# Designing an antibody Fv against the flagellar protein FlbD

The starting design is an antibody Fv, a heavy-chain and a light-chain variable domain, set against a helix and the neighboring strands and loops of the bacterial flagellar protein FlbD. All structures and effects on binding described here are computed, and none has been tested by experiment.

Target sequence: MIKLTKTDGRELLLNPDLIEIVEEAPDTHITLNNGHRYLVLESAMEIREKIIFFRAEIQQKISGVIPFSEPG

Starting design: VH: EVQLLESGGGLVQPGGSLRLSCAASGFTFNKYAMSWVRQAPGKGLEWVSTISPLGIVTYDAESVKGRFTISRDNSKNTLYLQMNSLRAEDTAVYYCAKGAPGTPLKRAGNLFDPWGQGTLVTVSS VL: QSALTQPRSVSGSPGQSVTISCTGTRSNIGYGNFVSWYQQHPGKAPKVIIYDVSKRPSGVPDRFSGSKSGNTASLTISGLQAEDEADYYCSAYAGSSVLFGGGTKVTVL

Backbone model:
């Protein structure tokens, strides 16, 4: 899960495997593969970075035989 | 305990360059956005630049855009500010500040905690 | 001069309340709930005391409170103590940048 902040300041945890499209026009819109859309404060590149970090953390825990644990 | 220690300040002539460093300890450095904020002597706070946890995204104040470059080396737990084409108005104490985990860069100033002690940069002829 | 306007100084006696205003525009203070307040004692680095308009970090006394109405945010210090004598800065988002107010000196009489 990655933590995102909506434009009203509320936080959500999003499963990045469900993301189909991220676009800025000019606010950042996330379209899920089920058609749901979210408007968030993170830029598209910030979301990309959060996904990279999330997957790197999973890879480290698998390689170290450590129970899954992800902050944030 | 979280610690941020700035270094690299000093006296420099207009047009010169300096590189500031901020050594970080007491937290997982690559999880946090980091920022530089400056304060001219006797003046208020001015945001300078912010960098994302992995360094992929940066934002700069208009007053320093094109002259200053924020960067980080996550293997050394160190934040940098390369300052080029320095001007008298860049004279300030430069603070390193830690952001909250998972906070969008647009909200970088929403929770700067903690701040370093600062390093003084003086730009004078 | 600063995009966020604060009074230069406010004062109060111990035990009283003081309020610091921070006025901006619809596009910064009036946009969302992204206002923060920082305290700075002389010779020291700033410290966050209020974030998200009204939230206190752990360790900040509940005599510090924040609010906003329209394009003006407010920091209130109730039960004023000598240690509250410091400079106070508001901050807000402005697109891809961070704005600070010009700062307010709080004097405890």
């Amino acid at each position: 899960m990655i933590k995102l902040t909506k434009t009203d300041g509320r936080e959500l945890l999003l499963n990045p495997d469900l993301i189909e499209i991220v676009e800025e026009a000019p606010d950042t819109h996330i379209t899920l593969n089920n058609g749901h859309r979210y408007l968030v404060l993170e830029s598209a590149m910030e979301i990309r970075e959060k996904i990279i970090f999330f997957r790197a953390e999973i890879q480290q825990k698998i390689s170290g035989v450590i129970p899954f644990s992800e902050p944030g | 305990e979280v610690q941020l220690l700035e270094s690299g300040g000093g006296l420099v002539q207009p047009g010169g360059s300096l590189r500031l460093s901020c050594a970080a300890s007491g937290f997982t450095f690559n999880k946090y956005a980091m920022s530089w904020v400056r304060q001219a002597p006797g003046k208020g706070l001015e945001w300078v630049s912010t960098i994302s946890p992995l360094g992929i995204v940066t934002y700069d104040a208009e007053s320093v855009k094109g002259r200053f470059t924020i960067s980080r080396d996550n293997s050394k737990n160190t934040l940098y500010l390369q300052m080029n084409s320095l001007r008298a108005e860049d004279t300030a104490v430069y603070y390193c500040a830690k952001g909250a985990p998972g906070t969008p860069l647009k909200r970088a100033g929403n929770l700067f905690d903690p701040w370093g002690q600062g390093t003084l940069v003086t730009v004078s002829s | 001069q600063s995009a966020l306007t604060q009074p230069r100084s406010v004062s109060g006696s111990p035990g009283q309340s003081v309020t610091i205003s921070c006025t901006g525009t619809r596009s910064n203070i009036g946009y969302g709930n992204f206002v923060s307040w920082y305290q700075q004692h002389p010779g020291k680095a700033p410290k966050v005391i209020i974030y998200d308009v009204s939230k206190r970090p752990s360790g900040v006394p509940d005599r510090f409170s924040g609010s906003k109405s329209g394009n003006t945010a407010s920091l209130t210090i109730s039960g004023l103590q000598a240690e509250d004598e410091a400079d106070y800065y508001c901050s807000a988002y402005a697109g891809s940048s961070v704005l600070f107010g010009g700062g307010t000196k709080v004097t405890v009489l």

Residues are numbered sequentially along each chain. Heavy-chain CDR-H2 lies along the target helix, where Ser52 and the backbone of Leu54, Gly55 and Ile56 hydrogen-bond to FlbD Glu49. Heavy-chain Leu54 also rests against FlbD Ile52 and Phe53, Val57 against Met45 and Glu46, and Lys31 against Phe53.

In CDR-H3, the backbone of heavy-chain Gly102 and Leu105 hydrogen-bonds to FlbD Lys50 and Glu46, respectively. Heavy-chain Pro104 nestles against FlbD Thr5, Leu41 and Glu42, while Arg107 leans on Leu41. Light-chain Phe34 meets FlbD Gly9 and Leu41. This design is the first running best.

## Trial 1

Changing heavy-chain Leu105 to Val is predicted to diminish binding. Leucine lies against FlbD Glu46 and hydrogen-bonds to it through the backbone, whereas the valine variant cannot be placed reliably. Valine is shorter and branches next to the backbone, which may suit this part of CDR-H3 less well.

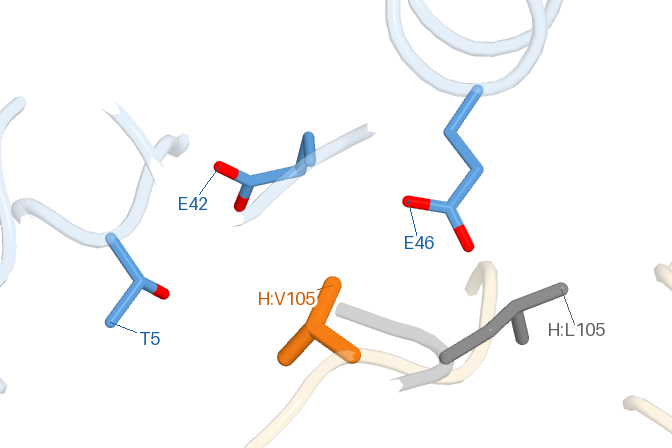
Heavy-chain Leu105 to Val is shown near FlbD Thr5, Glu42 and Glu46, with the old side chain gray, the new one orange and target residues blue. Dashes in these pictures mark polar contacts in a single prediction; a bond that most other predictions lack is treated as absent in the text.

## Trial 2

Heavy-chain Gly55 to Asn gives a predicted loss. The glycine backbone hydrogen-bonds to FlbD Glu49, but with asparagine the binding position is uncertain. Glycine adopts backbone angles that are harder for other residues, and CDR-H2 may need that freedom to curl around the glutamate.

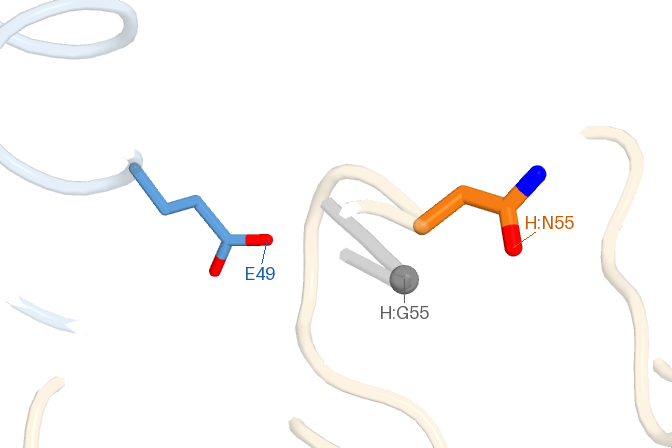
Heavy-chain Gly55 to Asn is shown beside FlbD Glu49.

## Trial 3

With heavy-chain Lys106 to Arg and Ala108 to Ser, the design is a much poorer predicted binder. Lys106 only grazes FlbD Leu41, and Ala108 has no lasting target contact. The variant yields no dependable complex, and these sparse contacts neither explain the loss nor assign it to one edit.

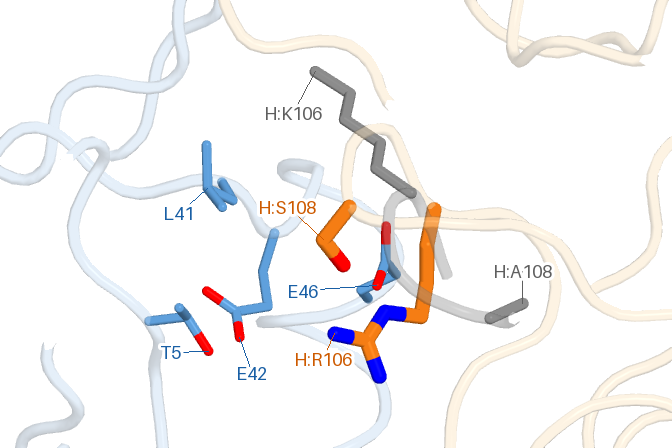
Heavy-chain Lys106 to Arg and Ala108 to Ser are shown with FlbD Thr5, Leu41, Glu42 and Glu46.

## Trial 4

Pairing heavy-chain Pro53 to Arg with Lys106 to Gly brings a large predicted loss. The original residues brush FlbD Glu49 and Leu41, respectively, and the variant's placement is unresolved. Removing a proline and introducing a glycine could loosen both binding loops, though their effects cannot be separated.

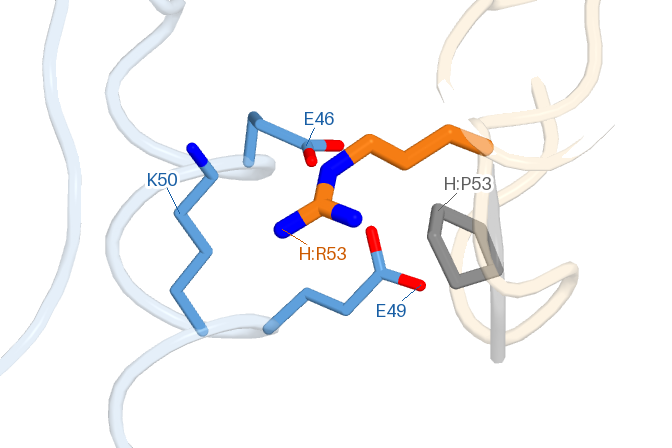
Heavy-chain Pro53 to Arg is shown near FlbD Glu46, Glu49 and Lys50.

## Trial 5

Heavy-chain Lys31 to Tyr, together with light-chain Asn33 to Ile, is predicted to boost binding. Tyrosine keeps the contact with FlbD Phe53 and adds a hydrogen bond to Glu57, a sensible role for an aromatic ring with a polar tip. Light-chain Ile33 settles against FlbD Asp8 and Gly9, where asparagine had no stable contact. Either edit may contribute, and both enter the running best.

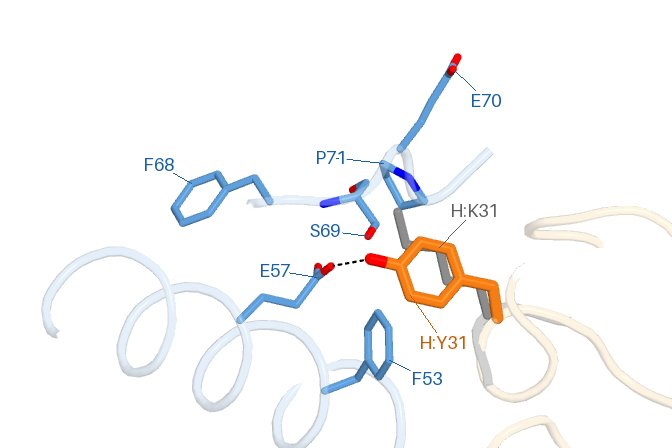
Heavy-chain Lys31 to Tyr is shown with FlbD Phe53, Glu57 and Phe68 through Pro71.

## Trial 6

Replacing heavy-chain Lys106 with Asn makes a poorer predicted binder. In the running best, lysine now hydrogen-bonds to the backbone of FlbD Leu41. Asparagine only skims Leu41 and Glu46, perhaps because it is too short to make the same bond.

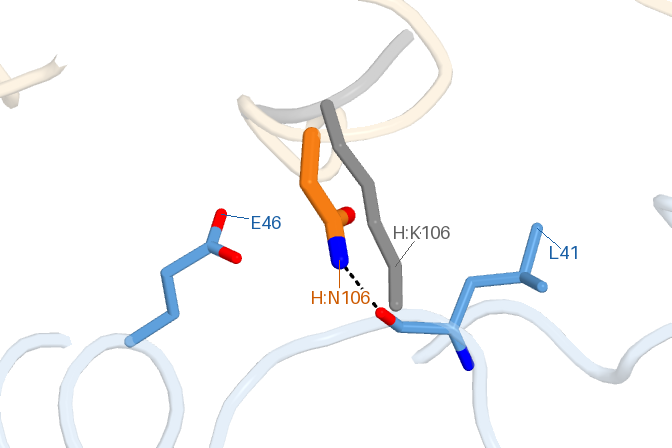
Heavy-chain Lys106 to Asn is shown beside FlbD Leu41 and Glu46.

## Trial 7

Heavy-chain Gly55 to Asp and Gly102 to Trp together are predicted to diminish binding sharply. Gly55 bonds to FlbD Glu49, while Gly102 now lightly touches Lys3, Glu42 and Lys50. No trustworthy arrangement emerges for the variant. Aspartate could repel Glu49, and tryptophan could crowd the space beside CDR-H3.

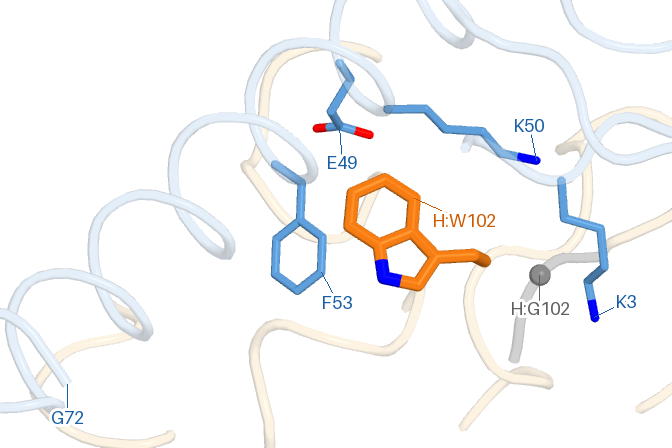
Heavy-chain Gly102 to Trp is shown among FlbD Lys3, Glu49, Lys50, Phe53 and Gly72.

## Trial 8

Combining heavy-chain Leu105 to Ile with Arg107 to Asn produces a large predicted loss. Isoleucine lies against FlbD Glu42 and Glu46 but lacks leucine's backbone hydrogen bond to Glu46. Asparagine reduces the arginine's contact with FlbD Leu41 to a graze. Like valine, isoleucine branches near the backbone and may distort the loop, although this pair does not isolate its effect.

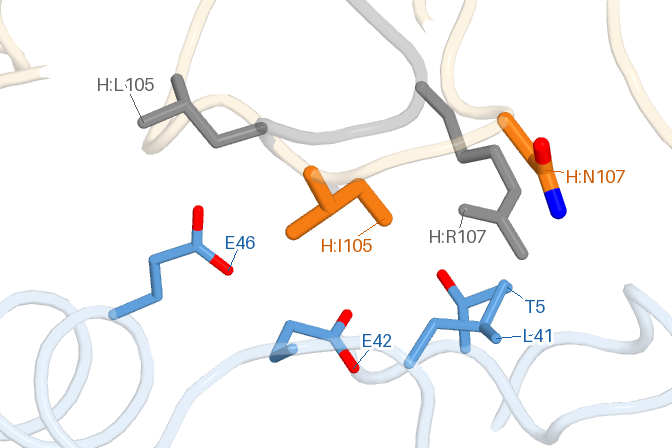
Heavy-chain Leu105 to Ile and Arg107 to Asn are shown with FlbD Thr5, Leu41, Glu42 and Glu46.

## Trial 9

Heavy-chain Tyr31 to Ile is predicted to diminish binding. Isoleucine scarcely reaches FlbD Phe53 and loses the hydrogen bond to Glu57. Elsewhere, heavy-chain Ile56 gains contact with FlbD Ile52, and Arg107 bonds to the backbone of Gly9. However, heavy-chain Val57 slips off FlbD Glu46, and light-chain Ile33 off Gly9. The result suggests that hydrophobicity alone cannot replace tyrosine's ring and hydroxyl.

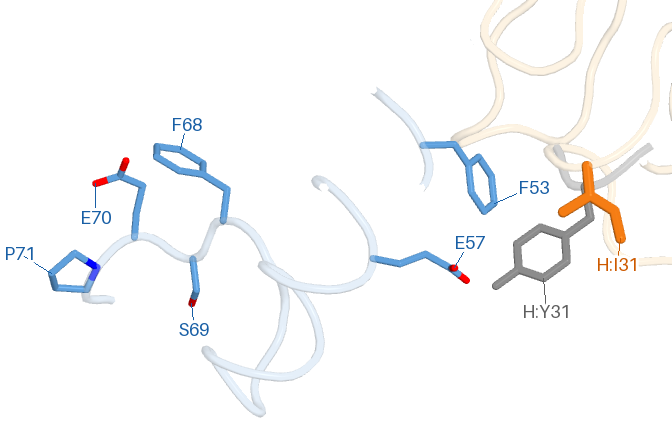
Heavy-chain Tyr31 to Ile is shown with FlbD Phe53, Glu57 and Phe68 through Pro71.

## Trial 10

The variant with heavy-chain Tyr31 to Gly and Gly102 to Arg is a far poorer predicted binder. Its position on the target is uncertain. Glycine removes the side chain that engages FlbD Phe53 and Glu57, while arginine brings bulk and positive charge near Lys3 and Lys50. Either could be responsible.

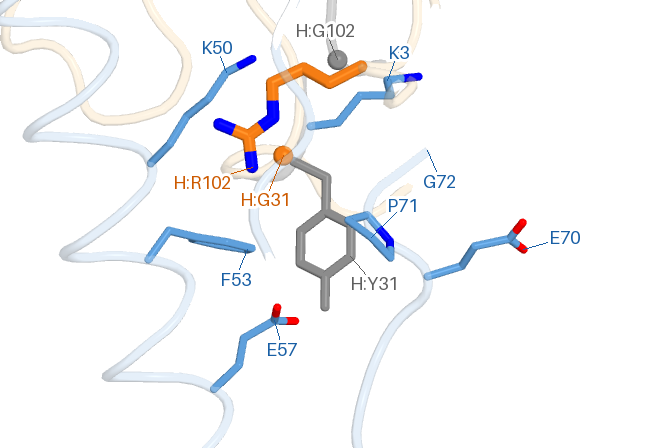
Heavy-chain Tyr31 to Gly and Gly102 to Arg are overlaid on the earlier design's pose, near FlbD Lys3, Lys50, Phe53 and Glu57.

## Trial 11

Changing heavy-chain Tyr59 to Asp and Lys106 to Pro leads to a large predicted loss. Tyr59 sits at the fringe of FlbD Ser43 and Glu46, and Lys106 bonds to the Leu41 backbone. The variant has no well-defined fit. Aspartate may be unwelcome near Glu46, while proline cannot donate the lysine's hydrogen bond and may bend CDR-H3.

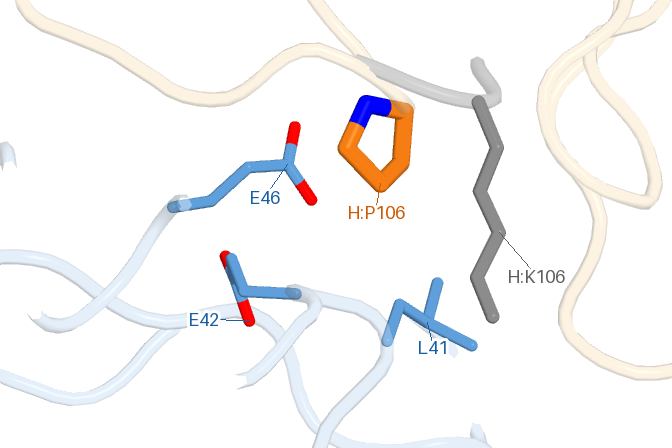
Heavy-chain Lys106 to Pro is shown near FlbD Leu41, Glu42 and Glu46.

## Trial 12

Heavy-chain Asn30 to Leu with Pro104 to Leu is predicted to diminish binding substantially. Leu30 makes fuller contact with FlbD Phe53, and Leu104 retains proline's partners, Thr5, Leu41 and Glu42. Heavy-chain Thr103 also meets FlbD Glu49, although light-chain Ile33 leaves Gly9. These contacts do not account for so large a loss. One possibility is that proline's rigidity helps shape CDR-H3.

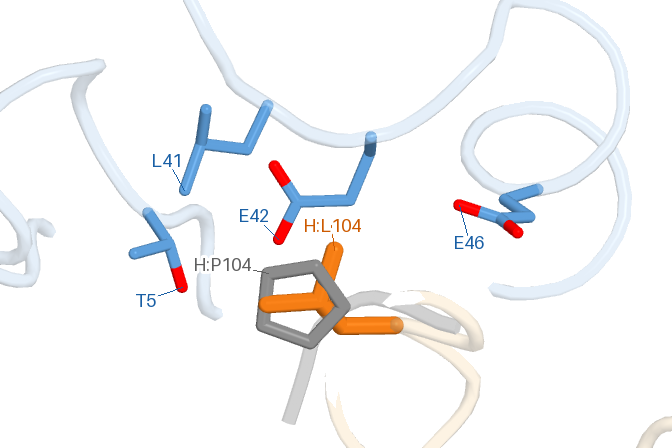
Heavy-chain Pro104 to Leu is shown with FlbD Thr5, Leu41, Glu42 and Glu46.

## Trial 13

For heavy-chain Gly102 to Ala, the result is a predicted loss. Alanine keeps the faint contacts with FlbD Lys3 and Lys50 but not Glu42, and light-chain Ile33 loses touch with Gly9. Since only a methyl group is added, this position probably has little room or needs glycine's flexibility. That reading also fits the pairs containing tryptophan and arginine.

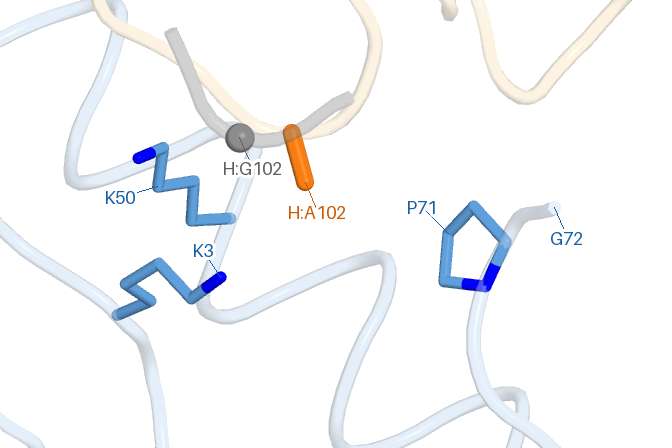
Heavy-chain Gly102 to Ala is shown near FlbD Lys3, Lys50, Pro71 and Gly72.

## Trial 14

Heavy-chain Phe29 to Leu and Ile56 to Leu together make a better predicted binder. Neither residue at position 29 holds a target contact. Leu56, like isoleucine, lies against FlbD Glu49 and bonds to it through the backbone, while heavy-chain Val57 loses contact with Glu46. The contacts leave the gain unexplained, and both edits pass into the running best.

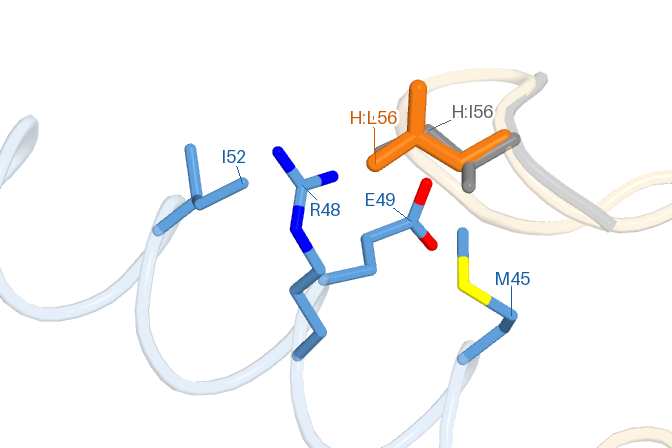
Heavy-chain Ile56 to Leu is shown with FlbD Met45, Arg48, Glu49 and Ile52.

## Trial 15

On its own, heavy-chain Gly55 to Asp causes a large predicted loss. Where glycine offers a backbone hydrogen bond to FlbD Glu49, aspartate leaves the complex poorly defined. The loss with neutral asparagine suggests that a side chain is already a burden here, and repulsion from Glu49 may add to it.

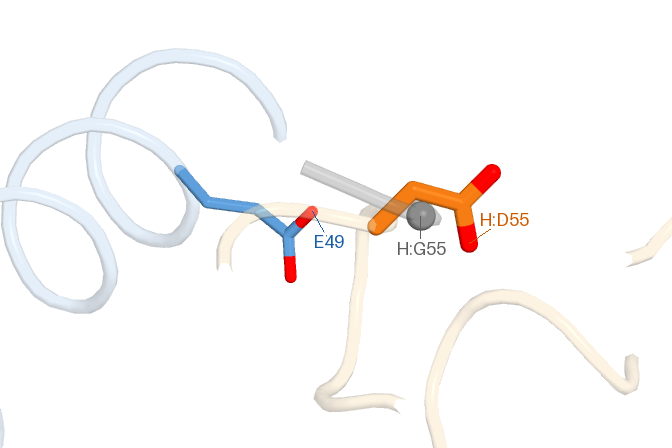
Heavy-chain Gly55 to Asp is overlaid on the earlier design's pose beside FlbD Glu49.

## Trial 16

Trimming heavy-chain Arg107 to Ala gives a predicted gain. By now arginine only brushes FlbD Leu41, and alanine makes no lasting contact. Instead, heavy-chain Leu105 closes against FlbD Glu46, heavy-chain Lys106 against Leu41, and light-chain Phe34 against Thr5, although heavy-chain Gly55 loses its bond to Glu49. Removing a long, little-used side chain may let its neighbors settle. The edit joins the running best.

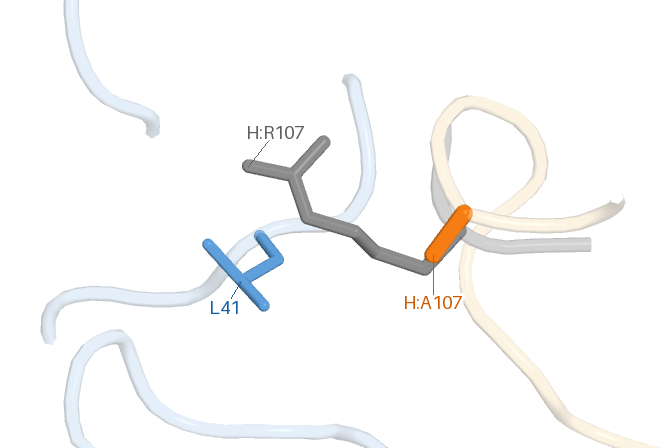
Heavy-chain Arg107 to Ala is shown near FlbD Leu41.

## The final design

The overall best carries heavy-chain Phe29 to Leu, Lys31 to Tyr, Ile56 to Leu and Arg107 to Ala, plus light-chain Asn33 to Ile. It is a far better predicted binder than the starting design, and its interface is modeled with confidence.

Final design: VH: EVQLLESGGGLVQPGGSLRLSCAASGFTLNYYAMSWVRQAPGKGLEWVSTISPLGLVTYDAESVKGRFTISRDNSKNTLYLQMNSLRAEDTAVYYCAKGAPGTPLKAAGNLFDPWGQGTLVTVSS VL: QSALTQPRSVSGSPGQSVTISCTGTRSNIGYGIFVSWYQQHPGKAPKVIIYDVSKRPSGVPDRFSGSKSGNTASLTISGLQAEDEADYYCSAYAGSSVLFGGGTKVTVL

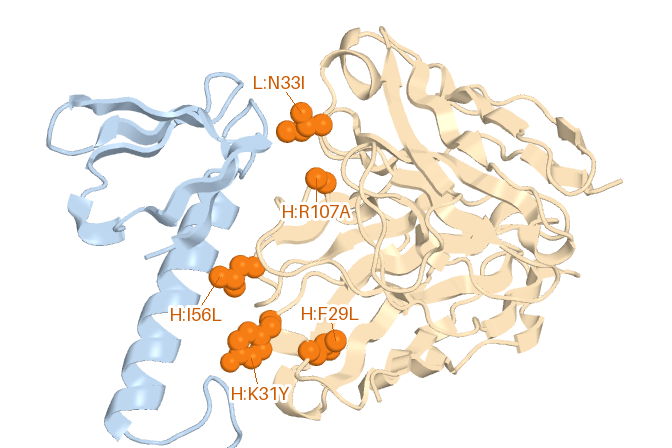
The whole final complex is shown with FlbD pale blue, the binder pale orange and side chains that differ from the start as orange spheres.

## What FlbD wants from a binder

Along the target helix, the predictions favor a tyrosine at heavy-chain position 31, resting on FlbD Phe53 and bonding to Glu57. CDR-H2 surrounds FlbD Glu49 with hydrogen bonds from heavy-chain Ser52 and the backbone of Leu54 and Leu56. Nonpolar heavy-chain Leu54 covers FlbD Ile52 and Phe53, and Val57 covers Met45 and Glu46. Glycine remains preferred at heavy-chain position 55 even though its own hydrogen bond is gone, which points to a role in loop shape.

In heavy-chain CDR-H3, the predictions favor Gly102 with its backbone bonded to FlbD Lys50, Leu105 against Glu46, a long lysine at 106 reaching Leu41, and a small alanine at 107. Heavy-chain Pro104 fits against FlbD Thr5, Leu41 and Glu42, though its replacement is tested only in a pair. Hydrophobic light-chain residues complete the site, with Ile33 on FlbD Asp8 and Gly9 and Phe34 on Thr5 and Leu41.

The predictions argue against adding side chains at heavy-chain positions 55 and 102, especially an acidic one beside FlbD Glu49. They also disfavor branching next to the backbone at heavy-chain position 105, shortening Lys106, and giving up the ring and hydroxyl of Tyr31.